Q: What surface of the target does the binder cover?

A: The target is a bacterial HPr domain-containing protein, and the 89-residue minibinder covers a largely helical, hydrophobic patch bordered by charged residues.

Q: The target sequence is: MQQVFVKFDDVDQVRNFVNVVNTVEANFELGSGRRIVDPKSILGVFALDLARPQRLVCDSDDSSMLEKISPFLVREKVG

The starting binder is: SELKELYREFQRLAREYHDNFDDGEGLRRIKINLKKLARKLIRMSGEGDKWEEKLIKDEDYSAETVEALFEIIIDLFTELKKREEEKNQ

Predicted structure:
Amino acid sequence: MQQVFVKFDDVDQVRNFVNVVNTVEANFELGSGRRIVDPKSILGVFALDLARPQRLVCDSDDSSMLEKISPFLVREKVG
Amino acid sequence: SELKELYREFQRLAREYHDNFDDGEGLRRIKINLKKLARKLIRMSGEGDKWEEKLIKDEDYSAETVEALFEIIIDLFTELKKREEEKNQ
């Protein structure tokens, strides 16, 4: 199980992220608290507050997932 | 800018859809507002004939039809953003 934070600056980055996530055979959750969505659904992603970094959880230990989503990664600690 | 304001409206509609996907009246309201948003974006694109045919084809009030409207709007935002970047070159 892996956990990272991602952020999107525009609609194009969201589309690219969803496309990448759809190439990975794993289960994902994006968001936290009462609003958690399936990042393989672009409509779900747009329901989140995209002005802030969002928590992405993946149930795979495969490190290739991190490489594929590296353009979207944020290194900020949750404060 | 008008494009940023329309993007905020798009995000509000996406949130409403996520919260109301199993409410038939809510879906109708969301579809109406998505069509209005798409028409504003189409006017900004200057390619009305290209995009209007896609909107007419989505006459059904199913959840799939709402999702198709979201995809058209995403395509419009992508195109307009690309043109804005080229203009600033």

How do they meet?

A: The binder's first and fourth helices lie against target Val11, Ile42, Leu43, Phe46 and Ala47. Binder Asp19 and Asp75 form salt bridges with target Arg35 and Arg15, respectively. All structures and effects here come from comparing computed models, not from measurement.

Q: What happens with binder Ala14 to Tyr and Glu67 to Lys?

A: This candidate scores below the starting baseline. Ala14 in the first helix touches target Phe46, and Glu67 in the fourth touches Leu43, but the candidate cannot be placed reliably. Tyrosine may be too bulky, though the charge reversal could also matter.

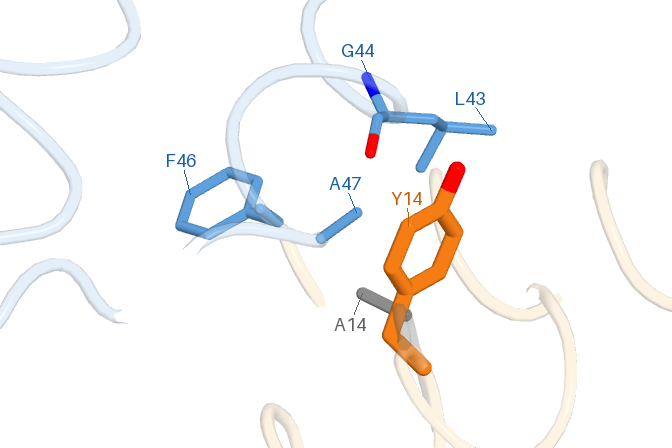
Binder Ala14 to Tyr near target Leu43, Phe46 and Ala47, with the old side chain gray, the new one orange and target residues blue. Throughout, dashed lines are the polar contacts of just the one model drawn; the text goes by what most predictions agree on, which may be fewer bonds.

Q: And Thr78 to Ile with Lys81 to Gln?

A: They bring a large predicted gain and become the baseline. Both original fourth-helix residues only graze the target. Ile78 now rests against target Val11, Asp12 and Arg15, while Gln81 contacts Asp10 and Val11 and hydrogen-bonds to the latter's backbone. Better nonpolar packing and the new bond may both contribute.

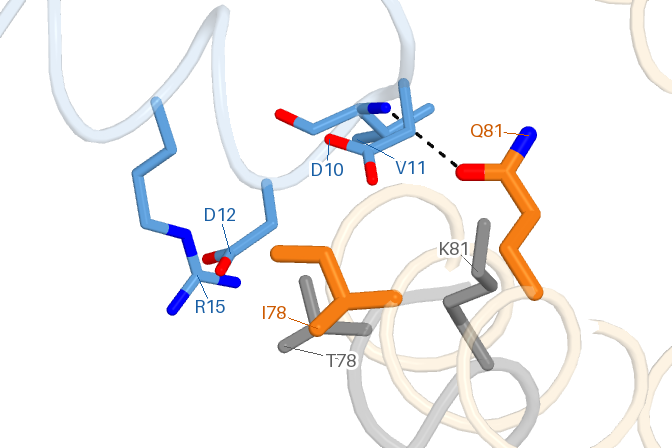
Binder Thr78 to Ile and Lys81 to Gln beside target Asp10, Val11, Asp12 and Arg15.

Q: What about Glu25 to Arg, Glu47 to Arg and Glu71 to Met?

A: The candidate outperforms the baseline in silico, and all three carry forward. None of the glutamates holds a contact, nor does either arginine, but Met71 reaches target Ile42 and Leu43. Covering these hydrophobic residues is a plausible cause, although the binder's overall charge changes too.

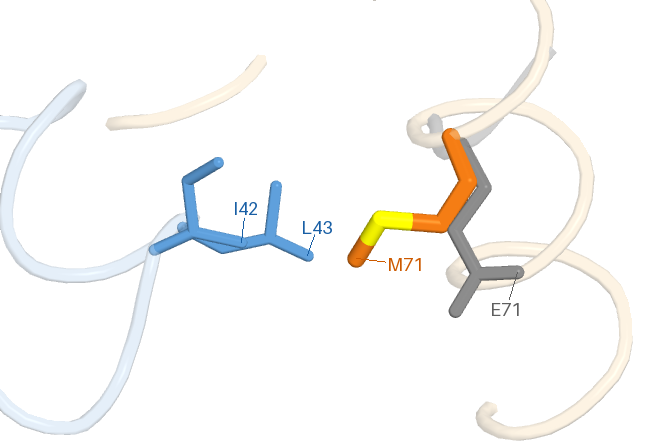
Binder Glu71 to Met beside target Ile42 and Leu43.

Q: How do Arg15 to Val, Ile74 to Glu and Phe77 to Trp fare?

A: They score far below the baseline, with no dependable pose. In the baseline, binder Arg15 touches target Arg35 and Ala47, Phe77 meets Val11, and Ile74 sits among Val11, Ile42 and Phe46. Burying a carboxylate there is probably costly.

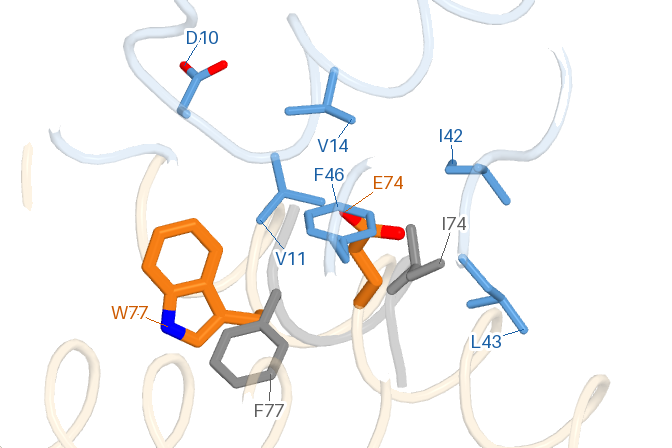
Binder Ile74 to Glu and Phe77 to Trp, overlaid on the earlier pose, near target Val11, Ile42 and Phe46.

Q: What of Tyr7 to Gln, Phe70 to Trp and Ile78 to Glu?

A: The predicted loss is large. Gln7 keeps target Val11 but loses Phe46, while Trp70 still meets Leu43. Glu78 gains a salt bridge to target Arg15, yet leaves Val11 and lies near the like-charged Asp12. Binder Gln81 also loses its backbone bond, so the new bridge seems poor compensation.

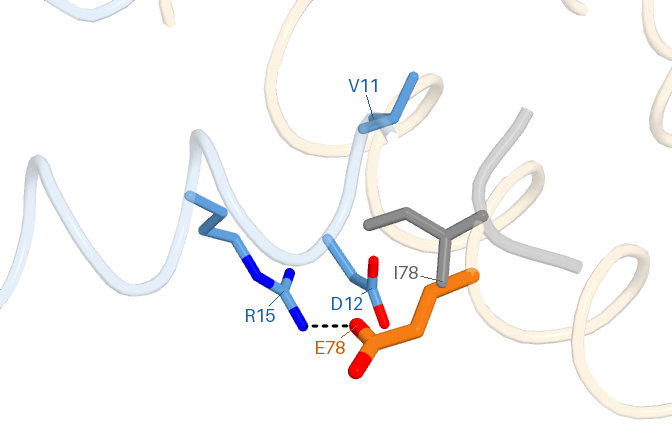
Binder Ile78 to Glu beside target Val11, Asp12 and Arg15.

Q: And Ala14 to Thr, Ile74 to Pro and Asp75 to Leu?

A: This candidate is far inferior by the score, and its placement is uncertain. Proline probably disrupts the fourth helix where Ile74 meets the hydrophobic patch, and leucine cannot reproduce Asp75's salt bridge to target Arg15. Threonine's effect beside target Phe46 cannot be separated out.

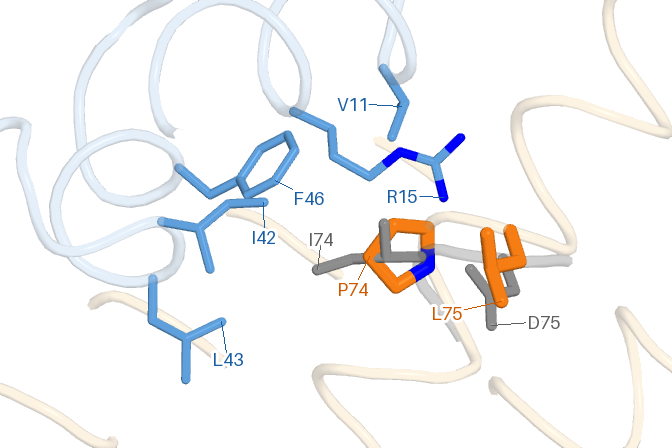
Binder Ile74 to Pro and Asp75 to Leu, overlaid on the earlier pose, near target Arg15, Ile42 and Phe46.

Q: What follows from Phe10 to Leu, His18 to Ser and Glu67 to Asp?

A: Together they underperform in silico. Leu10 still touches target Phe46. Ser18 trades packing against target Val37 and Ala47 for a hydrogen bond to Arg35, and Asp67 trades packing against Leu43 for bonds to its backbone and Ser41. These polar contacts may not repay the packing that larger side chains provide.

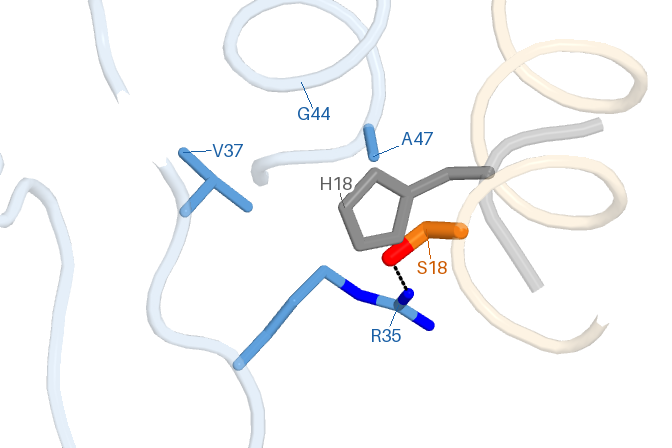
Binder His18 to Ser near target Arg35, Val37 and Ala47.

Q: How about Phe10 to Tyr, Gln11 to His and Ile74 to Val?

A: They give a large predicted loss and no trustworthy pose. Binder Phe10 and Ile74 both contact target Phe46 in the baseline, while Gln11 skims it. An added hydroxyl and a shorter side chain might spoil that fit, but the cause is unresolved.

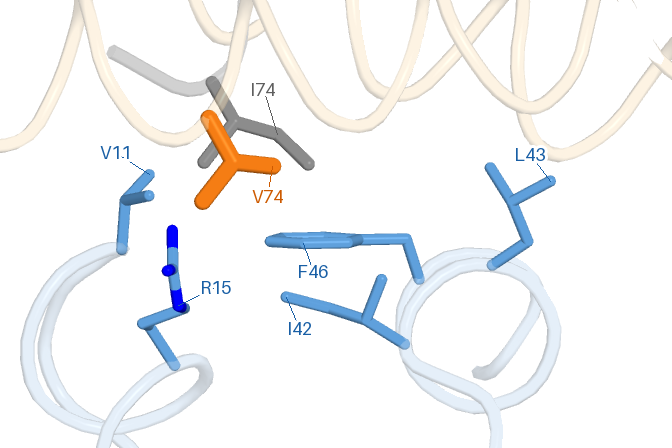
Binder Ile74 to Val near target Val11, Ile42 and Phe46.

Q: And Phe70 to Tyr with Ile78 to Thr?

A: The pair scores far below the baseline. Tyr70 stays against target Leu43, but Thr78 exchanges isoleucine's packing for a hydrogen bond to target Arg15. Binder Met71 also loses target Ile42 and Leu43, so reduced hydrophobic coverage is a likely explanation.

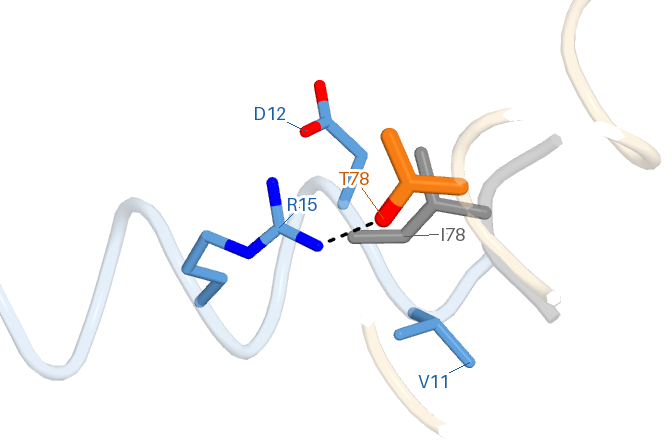
Binder Ile78 to Thr beside target Val11, Asp12 and Arg15.

Q: What do Tyr7 to Asp, Phe70 to Arg and Phe77 to Lys do?

A: They underperform heavily in silico, leaving no reliable arrangement. The original aromatic rings together cover target Val11, Leu43 and Phe46, nonpolar surfaces that presumably offer charged replacements nothing in return for shedding water.

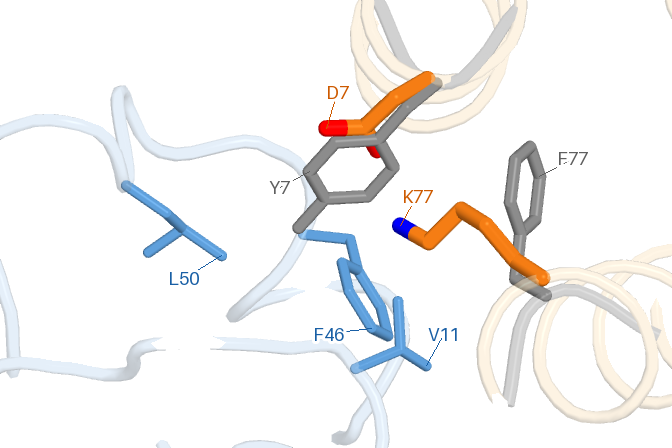
Binder Tyr7 to Asp and Phe77 to Lys, overlaid on the earlier pose, near target Val11, Phe46 and Leu50.

Q: What about Ala14 to Gly, Phe70 to Asn and Ile78 to Gln?

A: By the score this is far inferior, and the pose is unsettled. Glycine may loosen the first helix opposite target Phe46, while polar amides replace the hydrophobic groups covering target Leu43 and Val11.

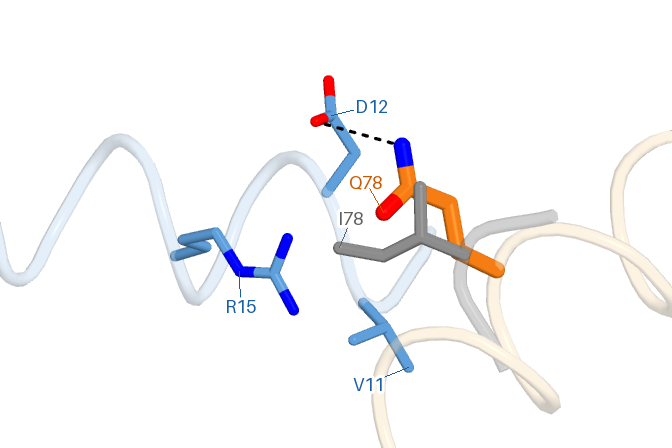
Binder Ile78 to Gln beside target Val11, Asp12 and Arg15.

Q: And Tyr7 to Leu, Ala14 to Val and Glu85 to Arg?

A: This candidate scores above the baseline and replaces it. Leu7 keeps target Val11 but gives up Phe46. Val14 reaches target Leu43 and Ala47 as well as Phe46, and Arg85 turns a like-charge encounter with target Asp10 into a salt bridge. Binder Gln11 and His18 gain hydrogen bonds to the target backbone, though His18 leaves Val37 and Ala47. Snugger packing and matched charge may share the credit.

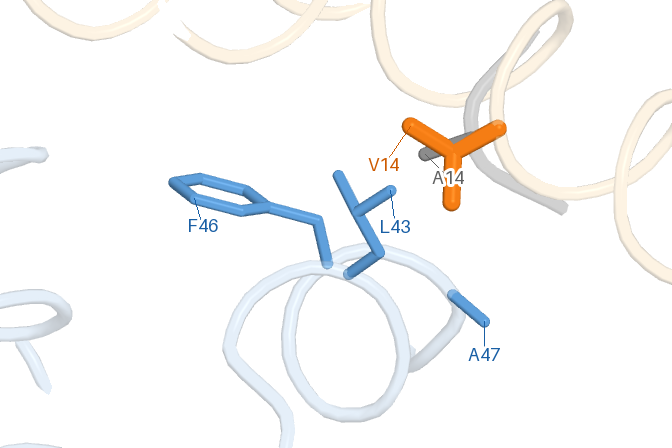
Binder Ala14 to Val beside target Leu43, Phe46 and Ala47.

Q: How do Phe10 to Ile, Arg15 to Leu and Arg85 to Leu compare?

A: A large predicted loss results. Ile10 still meets target Phe46. Leu15 escapes the like charge of target Arg35 but forfeits hydrogen bonds to the backbone of Ala47 and Leu48, and Leu85 drops the bridge to Asp10. Those links seem to outweigh a new bridge from binder Lys82 to target Asp12.

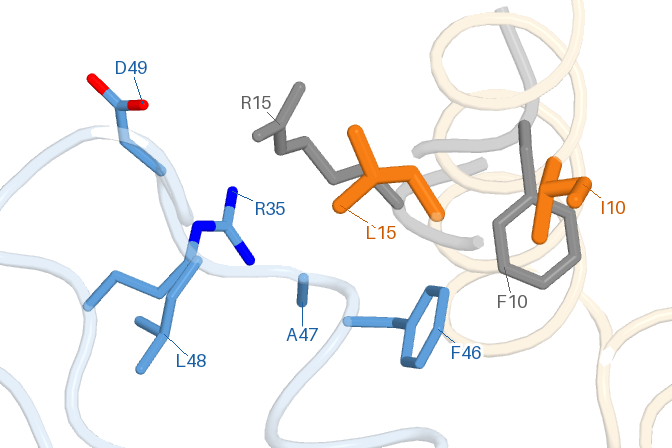
Binder Arg15 to Leu and Phe10 to Ile near target Arg35, Phe46, Ala47 and Leu48.

Q: What of His18 to Leu, Lys50 to Tyr and Lys57 to Ala?

A: They score about level with the baseline, which stays. Leu18 loses histidine's bond to the target Leu43 backbone and only brushes that residue, while binder Asp19 gains a possibly compensating bridge to target Arg35. Binder positions 50 and 57 make no lasting contact either way.

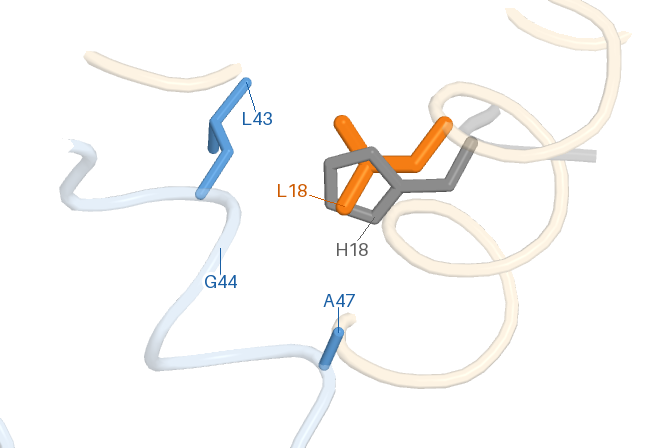
Binder His18 to Leu near target Leu43, Gly44 and Ala47.

Q: And Leu7 to Met, Ile74 to Met and Asp75 to Ser?

A: The candidate is inferior by the score. Met74 adds target Val11 and Leu43 to its contacts, but Met7 scarcely reaches Val11, binder Met71 loses Leu43, and Ser75 abandons the bridge to target Arg15. The losses apparently outweigh methionine's wider reach.

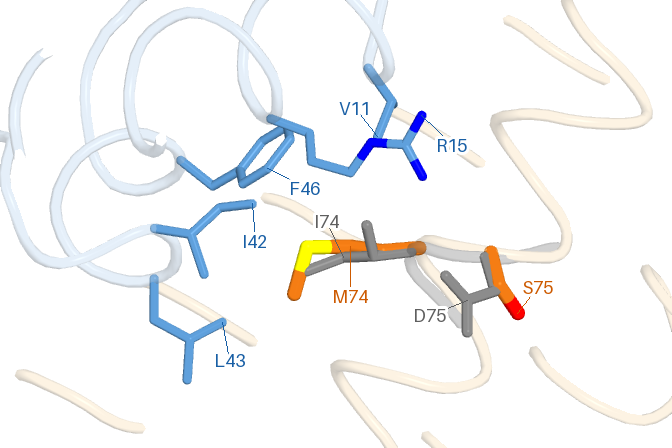
Binder Ile74 to Met and Asp75 to Ser near target Val11, Arg15, Leu43 and Phe46.

Q: What happens with His18 to Leu, Phe21 to Glu and Lys50 to Tyr?

A: The prediction is essentially unchanged, so the baseline stands. Leu18 lies against target Leu43 without the backbone bond, and binder Asp19 again pairs with target Arg35. Binder positions 21 and 50 have no stable contact before or after.

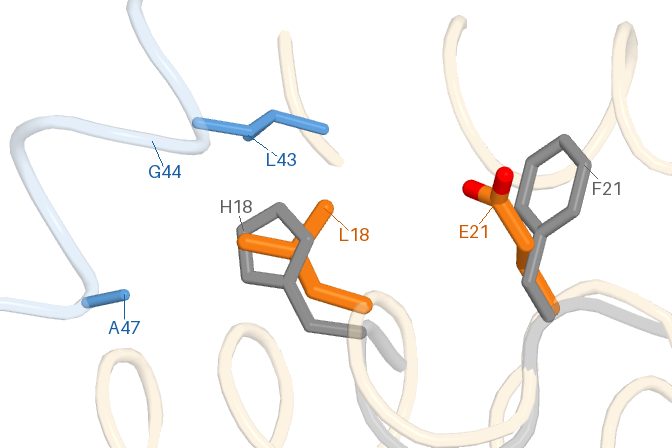
Binder His18 to Leu and Phe21 to Glu, with target Leu43, Gly44 and Ala47.

Q: Which design is best overall?

A: The one carrying Leu7, Val14, Arg25, Arg47, Met71, Ile78, Gln81 and Arg85 is far superior to the start by the score, with a confidently modelled interface. Its sequence is: SELKELLREFQRLVREYHDNFDDGRGLRRIKINLKKLARKLIRMSGRGDKWEEKLIKDEDYSAETVEALFMIIIDLFIELQKREREKNQ

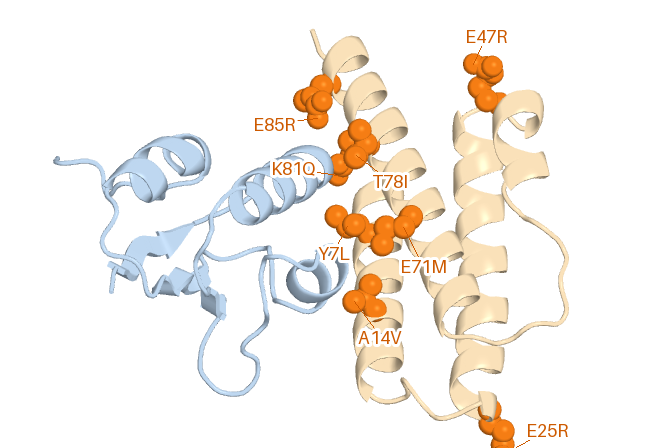
The final complex, with the target pale blue, the binder pale orange and side chains differing from the start as orange spheres.

Q: What does this target want from a binder?

A: The predictions favor a hydrophobic center: binder Leu7, Phe77 and Ile78 around target Val11, and binder Phe10, Val14, Tyr17, Phe70, Met71 and Ile74 over target Ile42, Leu43 and Phe46. At the rim they favor binder Asp75 and Arg85 opposite target Arg15 and Asp10, with binder Gln11, Arg15 and Gln81 bonding to the target backbone. Binder position 18 appears to accept histidine or leucine.

They disfavor charged or polar groups in the center, proline or glycine in the contacting helices, a bulky ring at binder position 14, and removal of those rim contacts. Because the substitutions come in groups, each single-position preference remains an inference.